Scientist: The target is an exonuclease domain-containing protein from Puccinia, possibly just one domain of it: MKNHSPSAISAEKHLVWIDCEMTGLDVTVDQIIEIACIITDKDLKELDDGIQFVIHVDQSVLDRMGPWCQNQHGKSGLSEACLQSPHTLTEVDQKIRRYLELHLPGLKGKAVLAGNSVYADKMFLDKDLPLVSEYLHYRLVDVSSIKELARRWEPKLVELAKPASIPSKHRALDDIRDSISELRFYRKNFFLPSTNSGNP

The starting minibinder is: MKFAPRDYELTGEEKAILRHLAELLEDPDADMDDVMAAYREVLRRVRLTSAERRDSAMMLKRLERFGLPEDIAEMARYARELIR

Backbone model:
Amino acid sequence: MKNHSPSAISAEKHLVWIDCEMTGLDVTVDQIIEIACIITDKDLKELDDGIQFVIHVDQSVLDRMGPWCQNQHGKSGLSEACLQSPHTLTEVDQKIRRYLELHLPGLKGKAVLAGNSVYADKMFLDKDLPLVSEYLHYRLVDVSSIKELARRWEPKLVELAKPASIPSKHRALDDIRDSISELRFYRKNFFLPSTNSGNP
Amino acid sequence: MKFAPRDYELTGEEKAILRHLAELLEDPDADMDDVMAAYREVLRRVRLTSAERRDSAMMLKRLERFGLPEDIAEMARYARELIR
Repeated sequence: MKNHSPSAISAEKHLVWIDCEMTGLDVTVDQIIEIACIITDKDLKELDDGIQFVIHVDQSVLDRMGPWCQNQHGKSGLSEACLQSPHTLTEVDQKIRRYLELHLPGLKGKAVLAGNSVYADKMFLDKDLPLVSEYLHYRLVDVSSIKELARRWEPKLVELAKPASIPSKHRALDDIRDSISELRFYRKNFFLPSTNSGNP
Repeated sequence: MKFAPRDYELTGEEKAILRHLAELLEDPDADMDDVMAAYREVLRRVRLTSAERRDSAMMLKRLERFGLPEDIAEMARYARELIR
């Protein structure tokens, strides 16, 4: 019997971080218009720079958004990027599915989704990106749930977890990195042992 | 921001609900639980258009993730525009 395989980082412990931008949050009438995906190992180290796609929609789709969404996506540059994008939902579904297969080989149905309020994103993944959705495990890691526990058990940590002074552009890739950063903070200060009694 | 016109006027009670939300969003000392409860009252009791309802859901998601001061100020302006 040969044992020639080196020790490898276990892919079944990786987290699949996804953030979506949508035309709105009604899954029956709205759709994904931007998606980013970053995979981290169990220690929240990003495996690569991730992938990101903007999905083409016609001006009429953008015009049907509410004034908040039109303003937000206009200011972030996403609306113009949608008009210029060559990508369809079907094409993006296939490309992200291959990205998952590259980093999580043989783990169909076992890839754990991570994000922030990611239950909403999951509903849209199920509708718009079925090949991606079927690769995901039914359990997920939602940073907002960790935040709710911190609010109850260590409320001062929530104050300290606030983002840096430079605000996010409200684009999918930036929002993923903010969520990973937030979970790293809670891992270090809420979950891991400390020599201090309680919160500093 | 450009709002679609309504075929109807909001009642004084509906406007008061929106005004309460705007005041909470404008108050830097407001408890976020009170802000979220006020938003849910708007969604439940104010006759929002479909577009306004979809916007409100987006705003709630932004508050749940992180409420940047400029986003909160814009949400307050949104609520005040609905009153007009």

Colleague: Every structure and change in binding here is computed, not measured.

Scientist: Tell me whether the binder with Arg62Lys, Arg65Leu, Leu68Ile and Glu74Pro is predicted to gain or lose affinity.

Colleague: It loses a great deal of predicted affinity and has no reliable pose. In the starting design, binder Arg62 forms a salt bridge with target Glu21, and Arg65 with target Asp19 and Asp175. Leucine cannot pair with those acids, and proline may disrupt helix 4, but the four swaps cannot be separated.

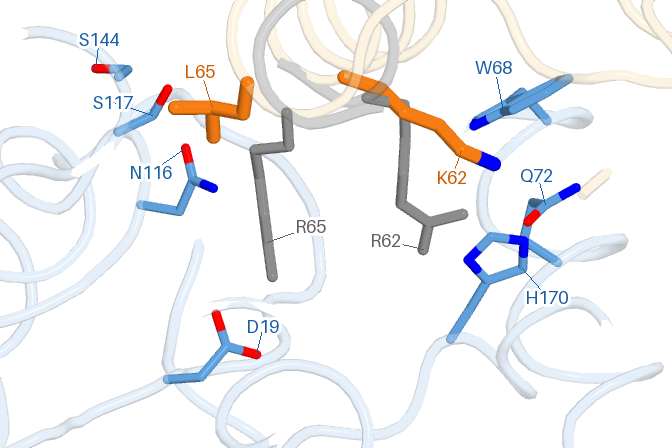
Arg65Leu and Arg62Lys overlaid on the earlier pose near target Asp19, Gln72 and His170, with old side chains gray, new ones orange and target residues blue. Dashes in these pictures mark polar contacts in a single prediction; the text follows the consensus of the predictions, so the two can differ.

Scientist: What happens to predicted affinity with Met59Gln, Arg62Gln, Leu68Gln and Met75His?

Colleague: Predicted affinity falls sharply. Binder Gln62 keeps a hydrogen bond to target His170 but loses the links to Glu21 and Gln72. Binder positions 59 and 75 still lie against target Trp68, though these more polar side chains may suit its ring less than methionine does.

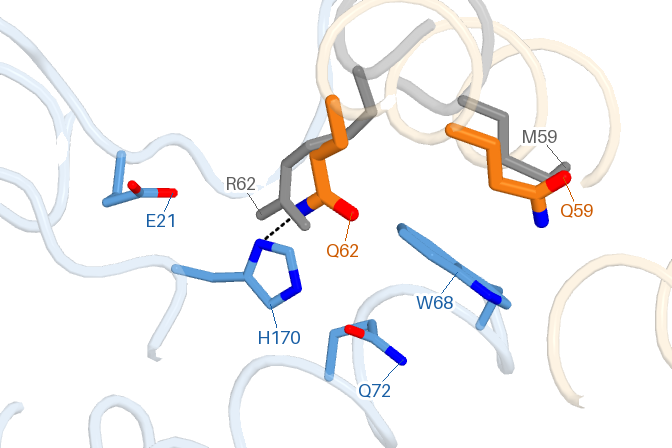
Arg62Gln and Met59Gln with target Glu21, Trp68, Gln72 and His170.

Scientist: Claim: the Met1Leu, Asp55Gly, Phe66Tyr, Glu74Ser variant is a better predicted binder than the running best. Agree or disagree?

Colleague: Disagree; it is predicted to bind far worse, with no dependable placement. Binder Asp55, in helix 3, hydrogen-bonds to the backbone of target Trp68 and Cys69, which glycine has no side chain to do. Serine also gives up binder Glu74's salt bridge to target Lys75. Either could contribute.

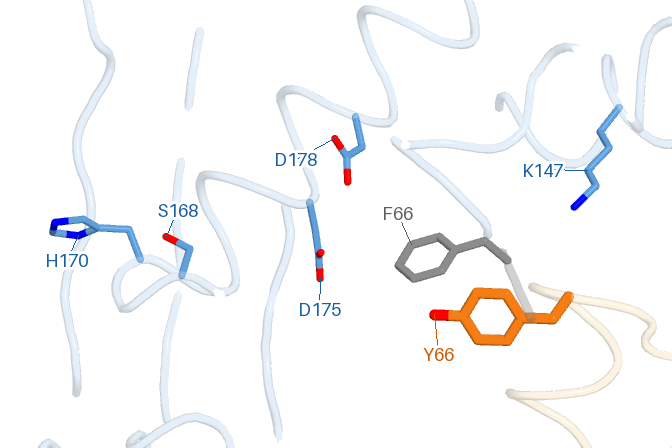
Phe66Tyr near target His170, Asp175 and Asp178.

Scientist: Verdict on Phe3Met, Ala51Val, Met59Glu and Glu74Asp?

Colleague: Strongly detrimental in the prediction, and the pose is uncertain. Binder Phe3 originally rests on target Pro67, and Met59 on target Trp68. Putting a charge against that tryptophan is one plausible cost.

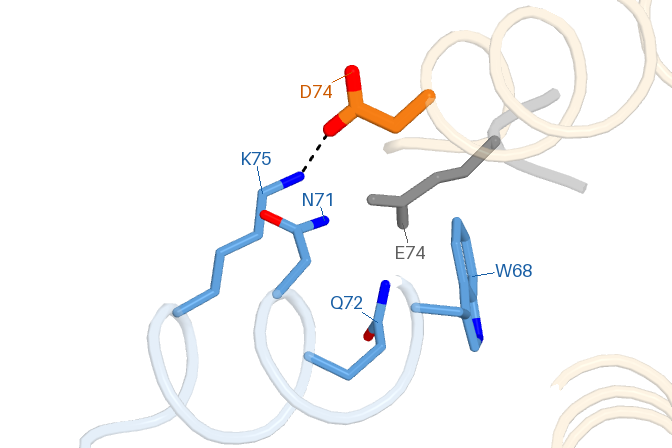
Glu74Asp with target Trp68, Asn71, Gln72 and Lys75.

Scientist: Do Arg54Asp, Met59Gly, Leu68Met and Asp71Thr make the modelled binder stickier?

Colleague: No, it is predicted to be much less sticky, without a settled position. Binder Arg54 lies along target Asp26 and Val29 and pairs with Asp30, so an aspartate would probably be repelled. Glycine at binder position 59 also removes a side chain that covers target Trp68.

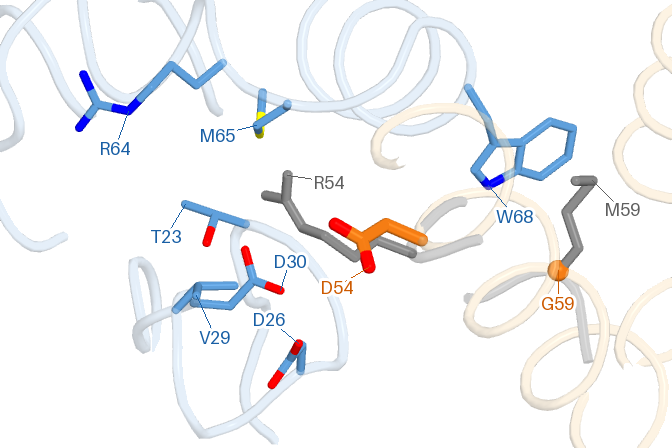
Arg54Asp and Met59Gly overlaid on the earlier pose near target Asp26, Asp30 and Trp68.

Scientist: Does predicted affinity go up or down with Met59Phe, Lys61Leu, Phe66Val and Asp71Lys?

Colleague: Predicted affinity goes far down, and no convincing complex emerges. Binder Lys61 does two jobs, touching target Leu25, Ser117 and Ala120 while its charge meets Asp121. Leucine could supply only the nonpolar part, which may be one reason.

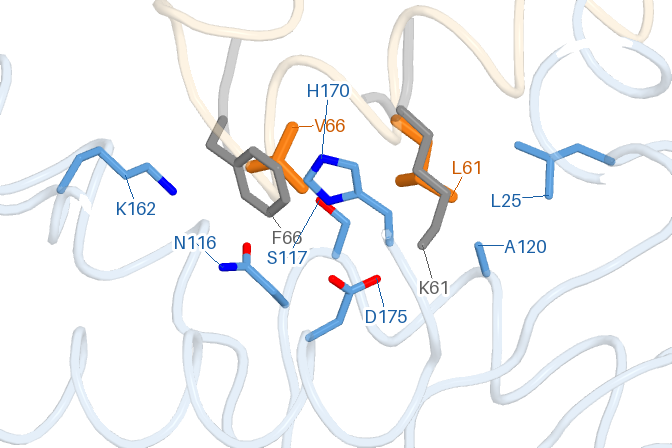
Lys61Leu and Phe66Val near target Leu25, Ala120 and Asp175.

Scientist: How does computed affinity respond to Ala51Glu, Glu64Asp, Arg65Met and Phe66Met?

Colleague: Computed affinity falls. Binder Asp64 keeps the hydrogen bond to target Ser117, and loop residue Met66 gains contact with target Ala161, Lys162, Pro163 and Glu182. Binder Met65 still touches target Asn116 and Asp175, but the salt bridges to Asp19 and Asp175 vanish. I suspect that outweighs the added contact.

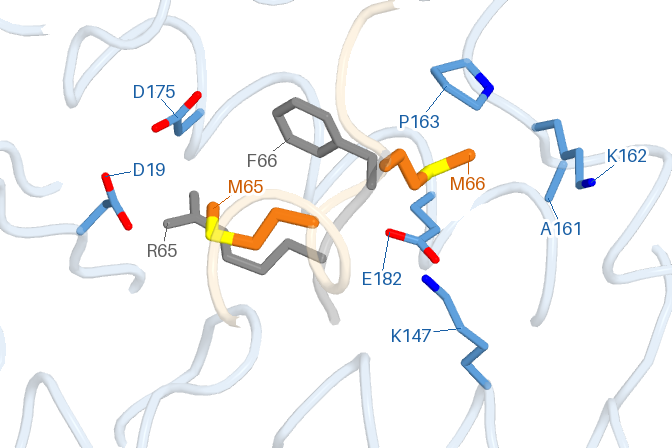
Arg65Met and Phe66Met with target Asp19, Pro163 and Asp175.

Scientist: Claim: Glu74Asp with Tyr78Trp beats the running best in predicted binding. Agree?

Colleague: Disagree; it is predicted to bind worse. In helix 4, binder Asp74 retains its bonds to target Asn71, Gln72 and Lys75, and Trp78 meets target Trp68 as the tyrosine does. Some contacts even appear elsewhere, so the contacts don't explain this loss.

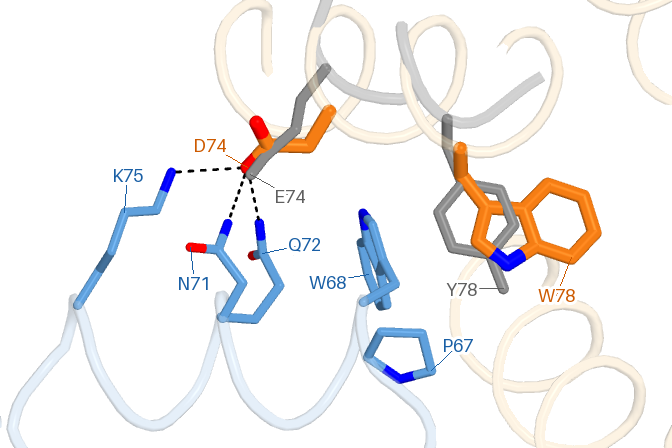
Glu74Asp and Tyr78Trp with target Trp68, Gln72 and Lys75.

Scientist: Your verdict on Asp55Asn, Met59Leu, Lys61Ser and Glu70Asp?

Colleague: Predicted to be very detrimental, leaving the binder's placement unresolved. Serine lacks both the reach and the charge that binder Lys61 offers target Asp121. Asparagine at binder position 55 may also accept hydrogen bonds from the target backbone less well than aspartate.

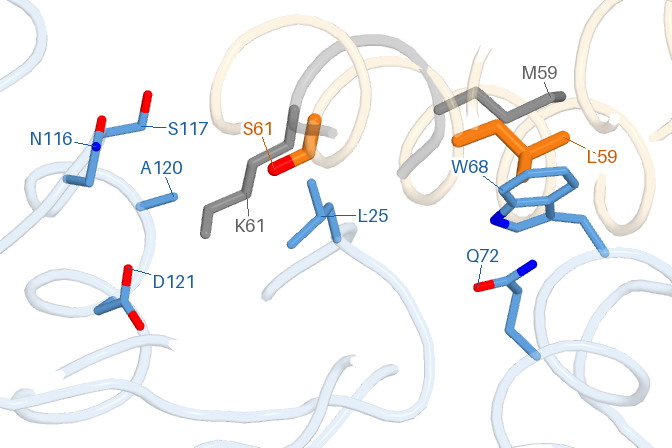
Lys61Ser and Met59Leu overlaid on the earlier pose near target Leu25, Trp68 and Asp121.

Scientist: Is the binder predicted to be stickier with Arg54Lys, Glu64Arg, Leu68Gln and Glu70Arg?

Colleague: No, far less sticky by prediction, with no trustworthy pose. Lysine keeps binder Arg54's charge but may not bridge target Asp30 and the Arg64 backbone as well. The two charge reversals could matter too, including one at binder Glu64, which bonds to target Ser117.

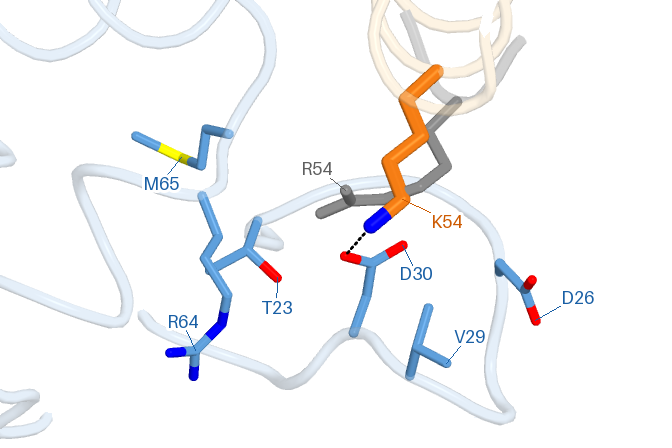
Arg54Lys with target Asp26, Val29, Asp30 and Arg64.

Scientist: Tell me whether the Asp33Glu, Ala57Val variant gains or loses predicted affinity.

Colleague: It loses predicted affinity heavily. Binder Glu33, in helix 2, keeps the salt bridge to target Arg151 but comes close to the like-charged Glu148. Binder Val57 still touches target Leu25, while nearby binder Arg54 loses contact with target Asp26 and Val29. Repulsion, crowding or both may be responsible.

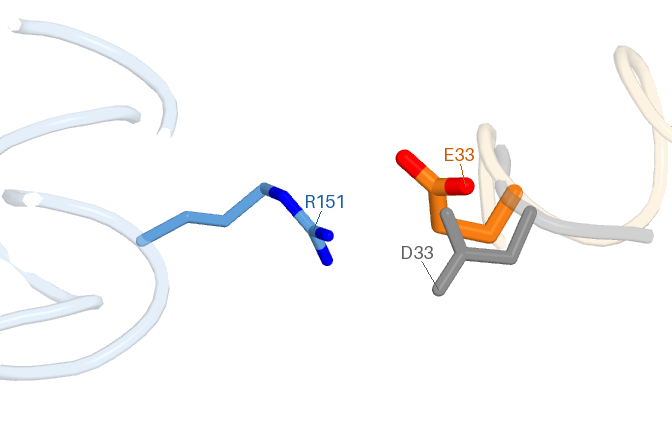
Asp33Glu beside target Arg151.

Scientist: What happens to expected affinity when Ala51Leu, Ala57Glu, Lys61Trp and Glu64Gln are introduced?

Colleague: Expected affinity drops steeply, and the binding arrangement is unclear. Binder Ala57 and Lys61 both face target Leu25. A glutamate and a bulky tryptophan may fit poorly there, and tryptophan cannot form the salt bridge to target Asp121.

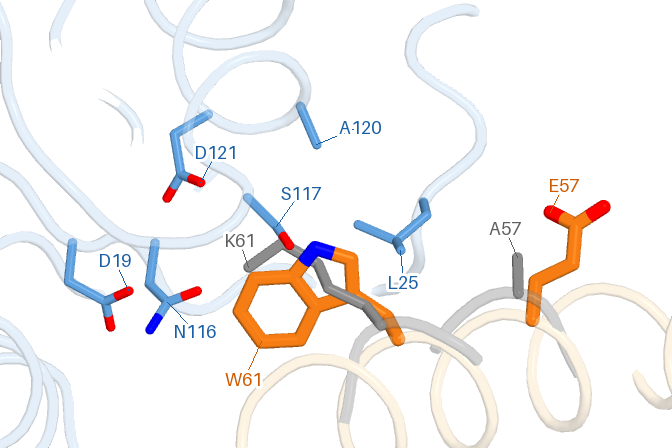
Lys61Trp and Ala57Glu overlaid on the earlier pose near target Leu25 and Asp121.

Scientist: Claim: Gly67Ala with Asp71Gln improves on the running best's predicted binding. Agree or disagree?

Colleague: Agree, it is predicted to bind better, and it becomes the running best. Binder position 71 trades a hydrogen bond to target His170 for one to Gln72, which binder Arg62 releases. Binder Glu70 gains a salt bridge to target Lys75. Binder position 67 makes no lasting contact before or after, though alanine may stiffen its loop. Neither swap can take the credit alone.

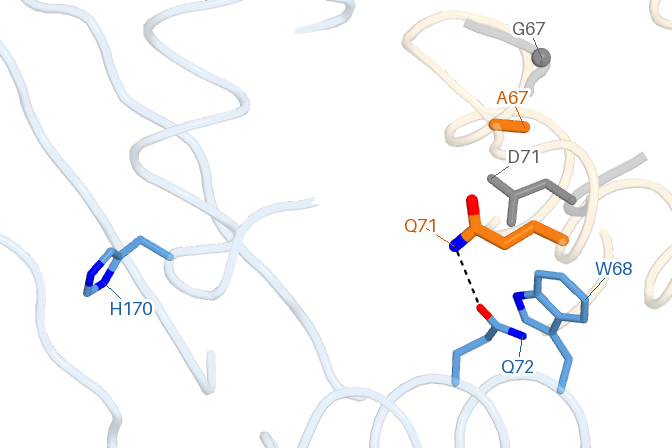
Asp71Gln and Gly67Ala with target Trp68, Gln72 and His170.

Scientist: Verdict on adding Met32Phe, Asp33Phe, Phe66Trp and Leu68Ser?

Colleague: Beneficial in the prediction, so these carry forward too. Binder Phe33 gives up the salt bridge to target Arg151 but lies against both Arg151 and Arg152, and Phe32 makes a new contact with Arg151. Aromatic rings can interact favorably with arginine's flat, charged end, which may help here. Binder position 66 shifts from target Pro163 and Asp178 to Lys162 and Pro163, while Ser68, like the leucine, stays clear of the target.

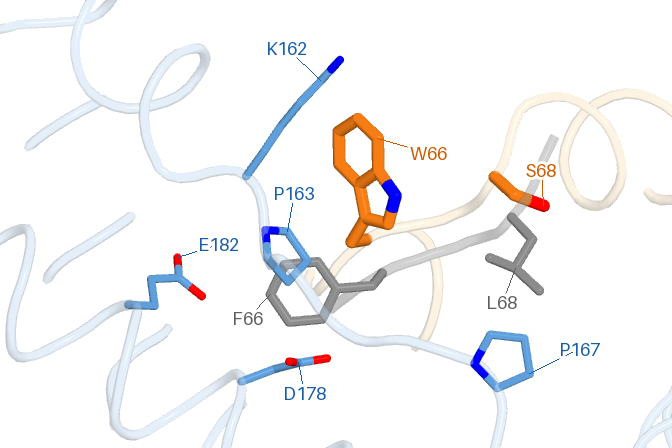
Phe66Trp and Leu68Ser near target Lys162, Pro163 and Asp178.

Scientist: Do Phe33Met, Asp55His, Ala57Val and Met58Trp make that binder stickier in the model?

Colleague: No, the modelled binder is much less sticky and cannot be placed reliably. In the running best, binder Asp55 grips the backbone of target Trp68 and Cys69, and Met58 nestles against target Gly24, Leu25 and Trp68. Larger side chains may crowd this patch, and binder position 33 also loses its ring.

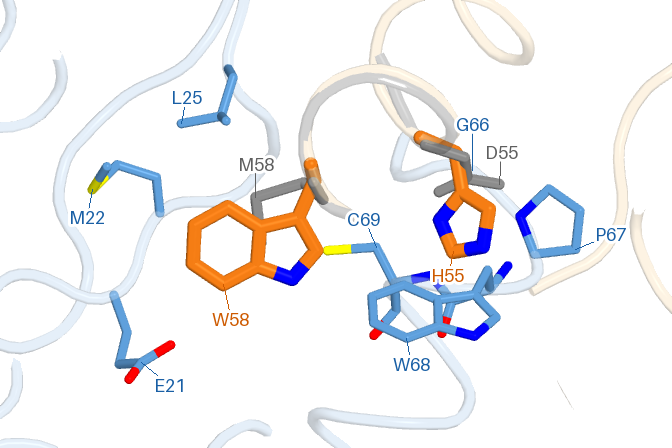
Met58Trp and Asp55His overlaid on the earlier pose near target Leu25, Trp68 and Cys69.

Scientist: Does the Lys2Tyr, Phe3Trp variant gain or lose predicted affinity?

Colleague: It loses predicted affinity. In the binder's N-terminal loop, Tyr2 only grazes target Pro67, as the lysine does, and Trp3 keeps phenylalanine's contact with it. Binder Met1 loses touch with target Trp68, so the bigger rings may displace the tail without adding a partner.

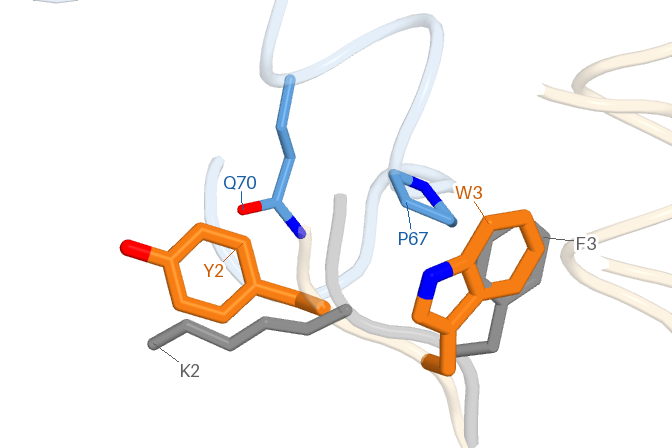
Phe3Trp and Lys2Tyr beside target Pro67 and Gln70.

Scientist: Which design is best overall?

Colleague: The one carrying Met32Phe, Asp33Phe, Phe66Trp, Gly67Ala, Leu68Ser and Asp71Gln. It is predicted to bind better than the start, with a confidently modelled interface: MKFAPRDYELTGEEKAILRHLAELLEDPDADFFDVMAAYREVLRRVRLTSAERRDSAMMLKRLERWASPEQIAEMARYARELIR

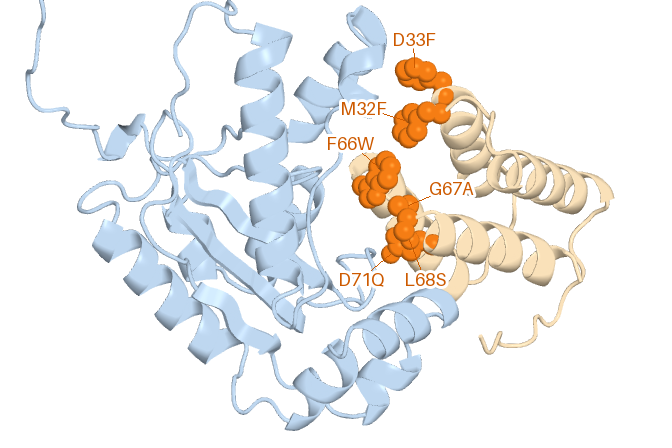
The whole final complex, with the target pale blue, the binder pale orange and side chains that differ from the start as orange spheres.

Scientist: What does this target want from a binder?

Colleague: Every round combines swaps, so single-position lessons are inferences. The predictions favor a helix 3 whose long, positive side chains meet the target's acids: binder Arg54 at Asp30, Lys61 at Asp121, Arg62 at Asp175, and Arg65 at Asp19 and Asp175. They favor binder Asp55 for bonding to the target backbone, Glu64 at target Ser117 and a small Ala57 against target Leu25.

They also favor covering target Trp68 with binder Met1, Met58, Met59, Met75 and Tyr78, and Pro67 with Phe3. Beside that patch, binder Glu70 and Glu74 pair with target Lys75, and Gln71 bonds to target Gln72. At the edges, they favor aromatic rings at binder positions 32 and 33 for the target's arginines, and at 66 for target Lys162 and Pro163.

They disfavor removing helix 3's positive charges, replacing the methionines around target Trp68 with polar residues, adding bulk near target Leu25 or Pro67, and bringing an acid close to target Glu148.